Biochemist: The target is the C-terminal domain of Arabidopsis thaliana glutathione S-transferase Z1: DLHKRAVNYQAMSIVLSGIQPHQNLAVIRYIEEKINVEEKTAWVNNAITKGFTALEKLLVNCAGKHATGDEIYLADLFLAPQIHGAINRFQINMEPYPTLAKCYESYNELPAFQNALPEKQPDAPS

The starting antibody Fv, numbered sequentially along each chain, is: VH: QVQLVQSGAEVKKPGSSVKVSCKASGGTFTNYFIHWVRQAPGQGLEWIGRIRPYNGDTNYNQKFKGRATITADKSTSTAYMELSSLRSEDTAVYYCARGRNQVFKQFDYWGQGTLVTVSS VL: QIQLTQSPSSLSASVGDRVTITCSASSSVRFVYWYQQKPGKAPKAWIYYTDKLESGVPSRFSGSGSGTDYTLTISSLQPEDFATYYCQQHENGVYTFGGGTKVEIK

Here is the predicted structure of the unmutated complex.
């Protein structure tokens, strides 16, 4: 389905191009060290909330159990770690993003996603 | 095991304030929203507001904005709801309830309720 | 703030009947949650994300809907289902409840 493929690619692009560059560890440490922790927090929060607003709008009418239906596709592979980090590393309030939150709850039920979490990898940053 | 234990019943006069406490146990307090919901006798449920103990962020039902104040003490895992300028219409059972920061399974655990009676 | 209107406000049905409770939102919401409350008790979480049953909820309960129109259905009413059921939503971080539907067994 061309529409489903397009939505999956758009979701991936929002995460990879819209959110992740702004939460890169080297970037946020630089901001924290050269300015302060409040500016680092504002920077990360702004990037994540803008990206999540776009993702919520993109997925609201096509999400089922997962991002674009009831099966795992490309979007889910990028959403799962992005939402996980947003919640656990950056303490993002998910109230505005119930579609993303539902997807995340479904991912947490899958052993494969739990075993692939960034903090559980041997080389995870602390 | 998750528990929300509330302070005891109160009898108040019109114009006064009441502060109800809600002590949470059985989890990491900062991982949850604490909500306050009331129920007047024979009536339905009415959401007052909620707090995110992690950072103190609050949101209120517009009806109660200016009269209700919700706070949390992370060191004691206790949330508080204070309602000022009490009227007889504020007579109700006041519940605290929790939901996760991930905003799924909201209101999954409820306190036992605190009856607040406002009479002259 | 989004208003939730439940219908009917009360109903009486026989054991074994199919019961449907509706929850109508004043504007579109993504998900609705349902709570069961028995007299003298705090409400219990019953259905979340519109159609997912909480642990321990019998399979005769189901939820459905989208947009502004949501339902809770009991496929074969049992005596222990006597309770008041509330729908709830939290769009944009503001939580509202429906007015409740009292289910009486008769």
């Amino acid at each position: 389905d061309l529409h489903k493929r397009a939505v999956n690619y758009q979701a991936m692009s929002i995460v990879l191009s819209g959110i992740q560059p702004h939460q890169n560890l080297a970037v946020i440490r630089y901001i924290e060290e050269k300015i302060n922790v409040e500016e680092k927090t504002a920077w990360v929060n702004n990037a994540i909330t803008k990206g999540f607003t776009a993702l919520e709008k993109l997925l609201v009418n096509c999400a089922g159990k997962h991002a674009t239906g009831d099966e795992i596709y490309l979007a889910d592979l990028f959403l799962a770690p992005q939402i996980h980090g947003a919640i656990n590393r950056f303490q993002i309030n998910m109230e505005p993003y119930p579609t993303l939150a539902k997807c995340y709850e479904s991912y947490n039920e899958l052993p494969a996603f739990q075993n692939a979490l960034p903090e559980k990898q041997p080389d995870a940053p602390s | 095991q998750v528990q929300l234990v509330q302070s005891g019943a109160e009898v108040k006069k019109p114009g006064s304030s009441v502060k109800v406490s809600c002590k949470a146990s059985g989890g990491t307090f900062t991982n949850y929203f604490i909500h306050w919901v009331r129920q007047a006798p024979g009536q339905g449920l009415e959401w007052i507001g909620r707090i995110r103990p992690y950072n103190g962020d609050t949101n209120y039902n517009q009806k109660f904005k200016g009269r209700a104040t919700i706070t949390a003490d992370k060191s004691t895992s206790t949330a508080y709801m204070e309602l000022s300028s009490l009227r007889s219409e504020d007579t109700a059972v006041y519940y605290c309830a929790r939901g996760r920061n991930q905003v799924f399974k909201q209101f999954d655990y409820w306190g036992q309720g605190t009856l607040v009676t406002v009479s002259s | 703030q989004i208003q939730l209107t439940q219908s009917p406000s009360s109903l009486s049905a026989s054991v074994g009947d199919r019961v449907t409770i509706t929850c109508s939102a004043s504007s579109s919401v993504r998900f609705v949650y349902w709570y069961q409350q028995k007299p003298g008790k705090a409400p219990k979480a019953w259905i979340y994300y519109t159609d997912k049953l909480e642990s321990g909820v019998p399979s005769r309960f189901s939820g459905s809907g989208s947009g502004t129109d949501y339902t809770l259905t009991i496929s074969s009413l049992q005596p222990e289902d006597f309770a008041t059921y509330y729908c709830q939503q939290h769009e944009n971080g503001v939580y509202t409840f429906g007015g409740g539907t009292k289910v009486e067994i008769k």

Structural biologist: All the structures and binding effects we discuss come from computation, not measurement.

Biochemist: What do heavy-chain Y54L and Q102V with light-chain R30F do?

Structural biologist: The predicted effect is strongly negative. Originally, heavy-chain Tyr54 rests on target Gln91, and heavy-chain Gln102 on target Ile87 and Tyr104. Light-chain Arg30 forms a salt bridge with target Glu56, which phenylalanine cannot do. The mutant cannot be placed reliably, so the cause is uncertain.

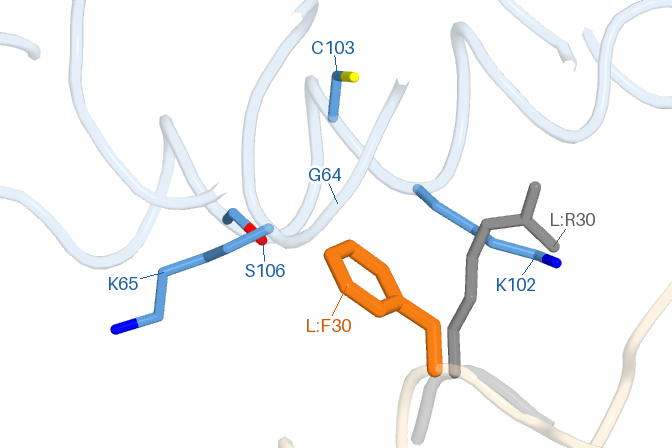
Light-chain R30F, overlaid in the new pose near target Lys65, Lys102 and Ser106, with the old side chain gray, the new orange and target residues blue. These views use one predicted model apiece and draw its polar contacts as dashes; the text goes by what most predictions agree on, which may be fewer bonds.

Biochemist: What about heavy-chain F33P with light-chain R30Y and E91D?

Structural biologist: That design is far inferior by the score. It removes heavy-chain Phe33's ring from target Asn93 and Glu95, along with light-chain Arg30's charge. Light-chain Glu91 has no stable contact to lose. Without a dependable structure, no single mutation can be blamed.

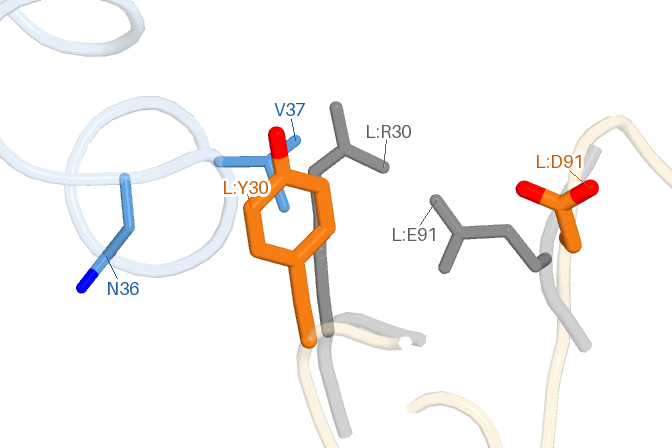
Light-chain R30Y and E91D, overlaid in the new pose, with target Asn36 and Val37.

Biochemist: And light-chain K52R alone?

Structural biologist: The modelled interaction gets much weaker. Light-chain Lys52 only grazes target Lys102, and arginine's placement is uncertain, so the contacts do not explain this.

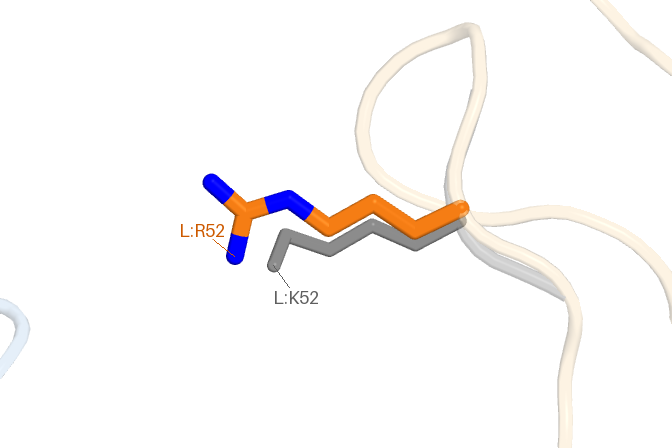
Light-chain K52R, overlaid in the new pose.

Biochemist: How do heavy-chain Y54S and F104K with light-chain Y49W fare?

Structural biologist: They are predicted to impair binding severely, so the start remains the working design. There, heavy-chain Tyr54 meets target Gln91, heavy-chain Phe104 brushes target Ala101, and light-chain Tyr49 lies against target Lys102, hydrogen-bonding to its backbone. Replacing either tyrosine might spoil the fit, but the new arrangement is unresolved.

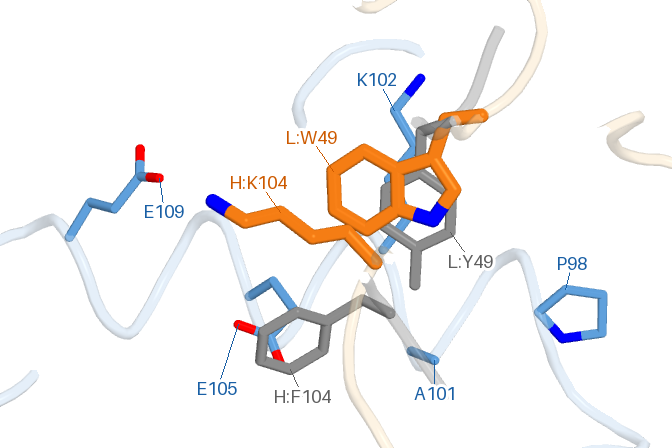
Light-chain Y49W and heavy-chain F104K, with target Ala101, Lys102 and Glu105.

Biochemist: What comes of heavy-chain N31R and Q102P with light-chain F31Y?

Structural biologist: The predicted effect is positive, and this becomes the working design. Heavy-chain Arg31 hydrogen-bonds to target Asn88, where asparagine has no lasting contact. Heavy-chain Pro102 keeps target Ile87 and Tyr104 and adds Met94 and Ala101, a largely nonpolar patch that plausibly suits proline's ring. Light-chain Tyr31 gives up packing against target Lys102 but hydrogen-bonds to Thr99. Their contributions cannot be separated.

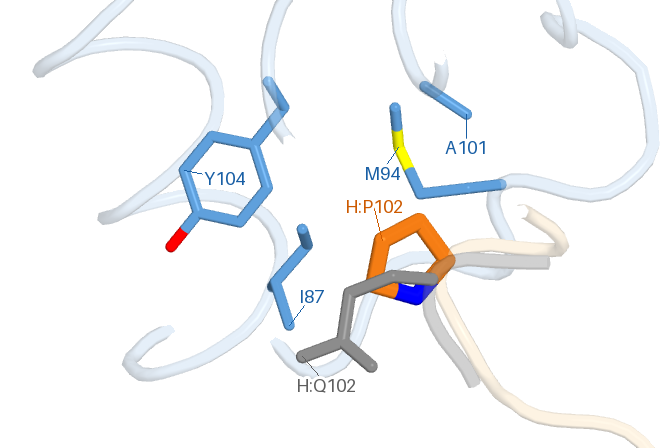
Heavy-chain Q102P, with target Ile87, Met94, Ala101 and Tyr104.

Biochemist: Suppose we add heavy-chain K105H with light-chain R30S and Y31F?

Structural biologist: The modelled interaction gets weaker. Light-chain Ser30 still touches target Pro98 but loses arginine's contacts with Glu56, Val60 and the Pro96 backbone, probably because it is short and uncharged. Light-chain Phe31 lacks the hydroxyl for bonding to target Thr99. Neither side chain at heavy-chain position 105 engages the target consistently.

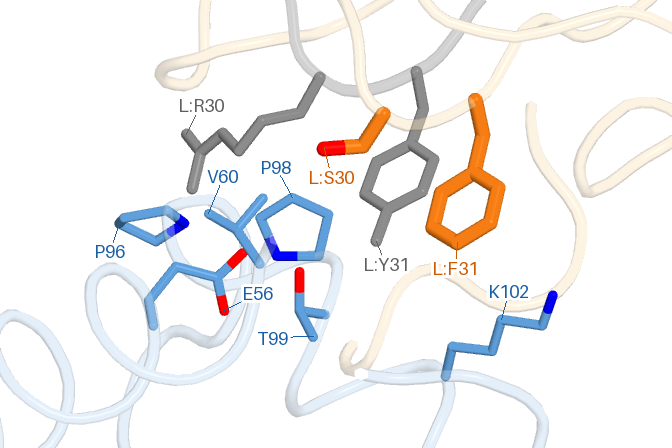
Light-chain R30S and Y31F, with target Glu56, Val60, Pro98 and Thr99.

Biochemist: And heavy-chain R50K and N101I with light-chain Y95R?

Structural biologist: By the score, that is far inferior. Heavy-chain Lys50 preserves the salt bridge to target Glu95, and light-chain Arg95 forms another in place of tyrosine's hydrogen bond and packing. However, heavy-chain Ile101 loses asparagine's hydrogen bonds to the target backbone at Ile92 and Met94, and heavy-chain Pro102 loses much of its packing. The added charge pair apparently cannot compensate.

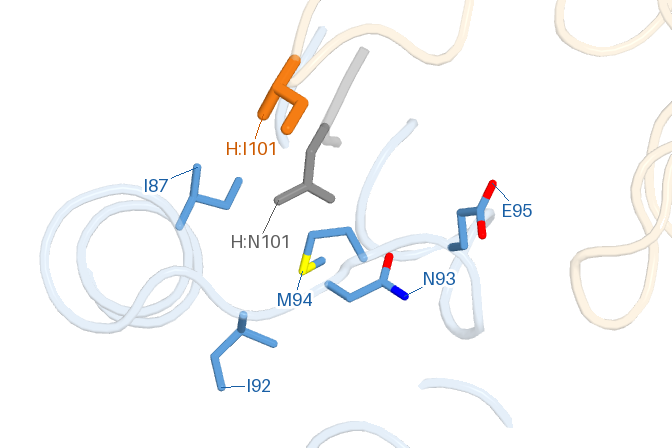
Heavy-chain N101I, with target Ile87, Ile92, Asn93 and Met94.

Biochemist: What does heavy-chain K105F do alone?

Structural biologist: It is predicted to improve binding and joins the working design. Lysine has no regular partner, whereas phenylalanine lies against target Met94 and Glu95. Heavy-chain Val103 also gains target Ile87 and Met94, although heavy-chain Asn101 loses its bonds to the target backbone. Covering this nonpolar surface likely outweighs that loss.

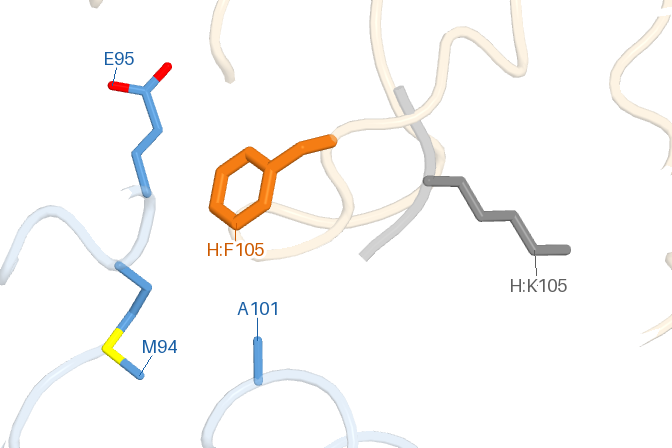
Heavy-chain K105F, with target Met94, Glu95 and Ala101.

Biochemist: How about heavy-chain R52I with light-chain R30K and Y49M?

Structural biologist: The modelled interaction becomes far weaker. In the working design, heavy-chain Arg52 hydrogen-bonds to the target backbone at Gln91 and Ile92, as light-chain Arg30 and Tyr49 do at Pro96 and Lys102, respectively. The replacements may forfeit those bonds, but no trustworthy structure confirms it.

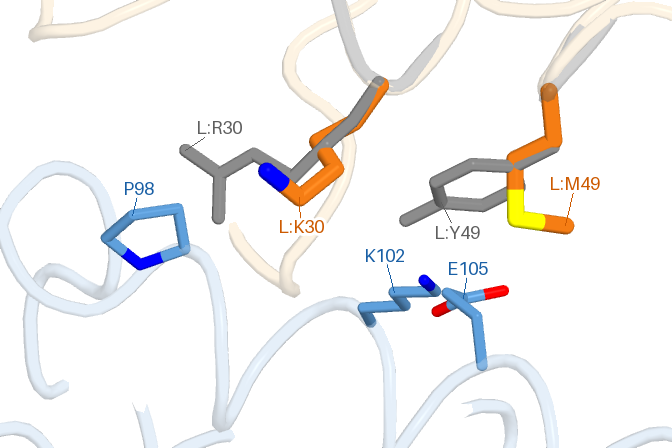
Light-chain R30K and Y49M, overlaid in the new pose, with target Pro98, Lys102 and Glu105.

Biochemist: What follows from heavy-chain T28Y with light-chain K52Q and Y95K?

Structural biologist: The predicted effect is roughly neutral, so they are not kept. Heavy-chain position 28 stays unengaged, and light-chain position 52 still only skims the target. Light-chain Lys95 loses tyrosine's hold on target Glu95. New contacts, from light-chain His90 to target Glu95 and light-chain Tyr48 to target Glu109, may offset that.

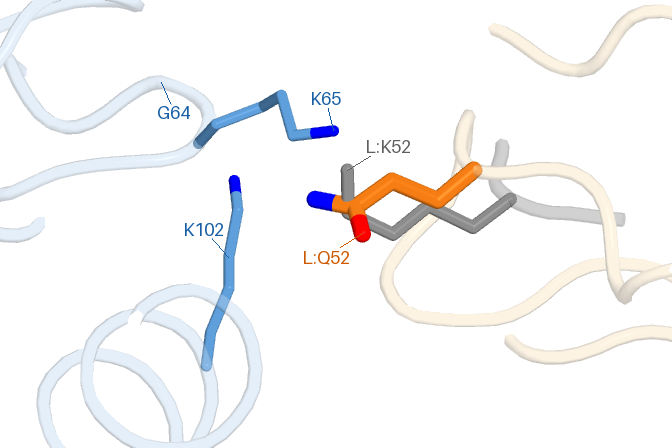
Light-chain K52Q, with target Gly64, Lys65 and Lys102.

Biochemist: And heavy-chain G27P?

Structural biologist: It is about level by the score, and the working design stands. Neither glycine nor proline makes a persistent target contact here.

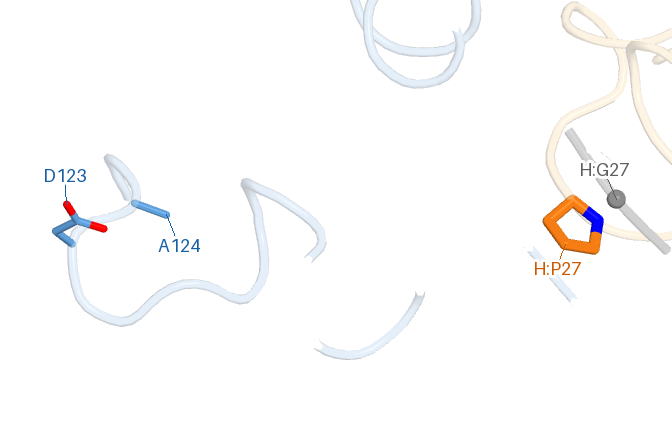
Heavy-chain G27P, with target Asp123 and Ala124.

Biochemist: What does light-chain K52R do in this working design?

Structural biologist: Predicted binding hardly changes, so lysine stays. Arginine reaches further, hydrogen-bonding to target Ser106 and the Gly64 backbone, but its charge sits beside the positive target Lys102, which may cancel the benefit. Its earlier, much poorer result suggests that the surrounding sequence matters.

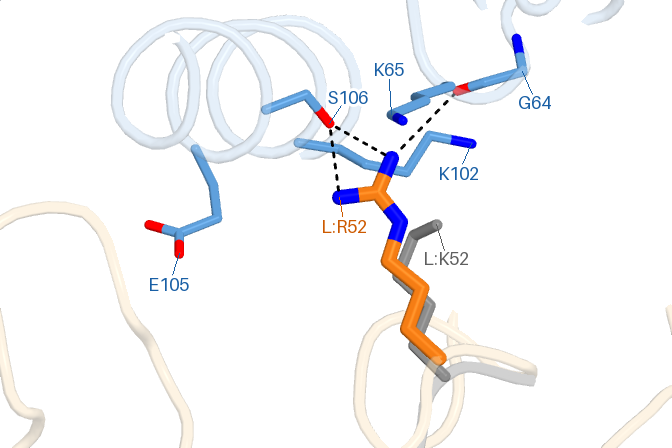
Light-chain K52R, with target Gly64, Lys102 and Ser106.

Biochemist: What about heavy-chain F33L, R52Y and F104V?

Structural biologist: The modelled interaction gets stronger, and all are carried forward. Heavy-chain Tyr52 keeps arginine's bond to the target Gln91 backbone, loses that to Ile92, and lies against Gln91 and Asn93. Heavy-chain Leu33 retains target Glu95 but not Asn93, while heavy-chain Val104 still meets target Glu105. Elsewhere, heavy-chain Phe105 gains target Ala101 and light-chain Lys52 pairs with target Glu109, though light-chain Tyr31 loses its bond to target Thr99. Together, the mutations may let the loops settle more snugly.

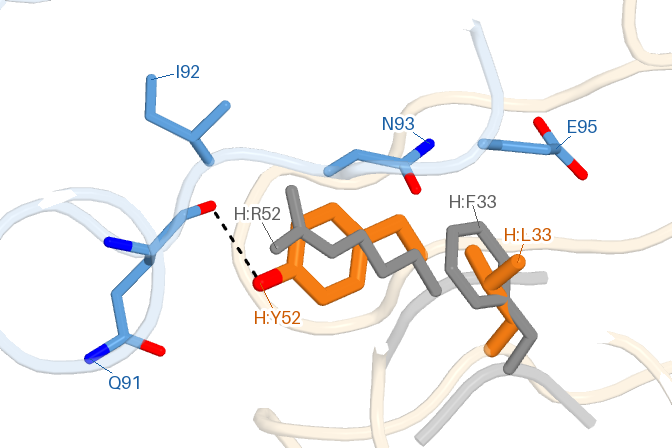
Heavy-chain R52Y and F33L, with target Gln91, Ile92, Asn93 and Glu95.

Biochemist: And light-chain G93Y?

Structural biologist: The modelled interaction is essentially unchanged, so glycine remains. Tyrosine lies against target Glu95 and Pro96, where glycine scarcely reaches Glu95, but the salt bridge from light-chain Lys52 to target Glu109 disappears, perhaps an even trade.

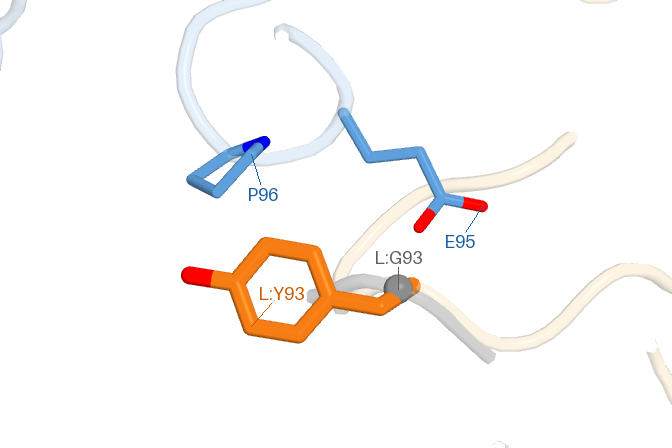
Light-chain G93Y, with target Glu95 and Pro96.

Biochemist: Which design is best overall?

Structural biologist: The one carrying heavy-chain N31R, F33L, R52Y, Q102P, F104V and K105F with light-chain F31Y. It is far superior to the start by the score, with a confidently predicted interface: VH: QVQLVQSGAEVKKPGSSVKVSCKASGGTFTRYLIHWVRQAPGQGLEWIGRIYPYNGDTNYNQKFKGRATITADKSTSTAYMELSSLRSEDTAVYYCARGRNPVVFQFDYWGQGTLVTVSS VL: QIQLTQSPSSLSASVGDRVTITCSASSSVRYVYWYQQKPGKAPKAWIYYTDKLESGVPSRFSGSGSGTDYTLTISSLQPEDFATYYCQQHENGVYTFGGGTKVEIK

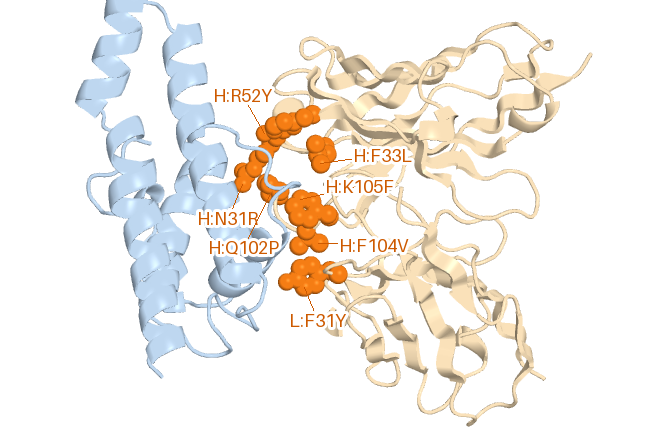
The final complex, with the target pale blue, the binder pale orange and side chains that differ from the start as orange spheres.

Biochemist: So what does this target want from a binder?

Structural biologist: The predictions favor nonpolar side chains at heavy-chain positions 102 to 105, over and around target Ile87, Met94, Ala101 and Tyr104. Among the retained mutations, only heavy-chain K105F shows its benefit in isolation.

Around that patch, they favor heavy-chain Arg50 for a salt bridge and light-chain Tyr95 for a hydrogen bond to target Glu95, heavy-chain Arg31 for target Asn88, and heavy-chain Tyr52 and Tyr54 against target Gln91. They also favor the long, positive light-chain Arg30 for target Glu56, and the rings of light-chain Tyr31 and Tyr49 near target Pro98 and Lys102.

They argue against replacing light-chain Arg30 or Tyr49, or heavy-chain Tyr54 or Asn101, though that evidence comes from combined mutations. Extra contacts bring no predicted gain here when they put like charges together or come at the cost of a salt bridge.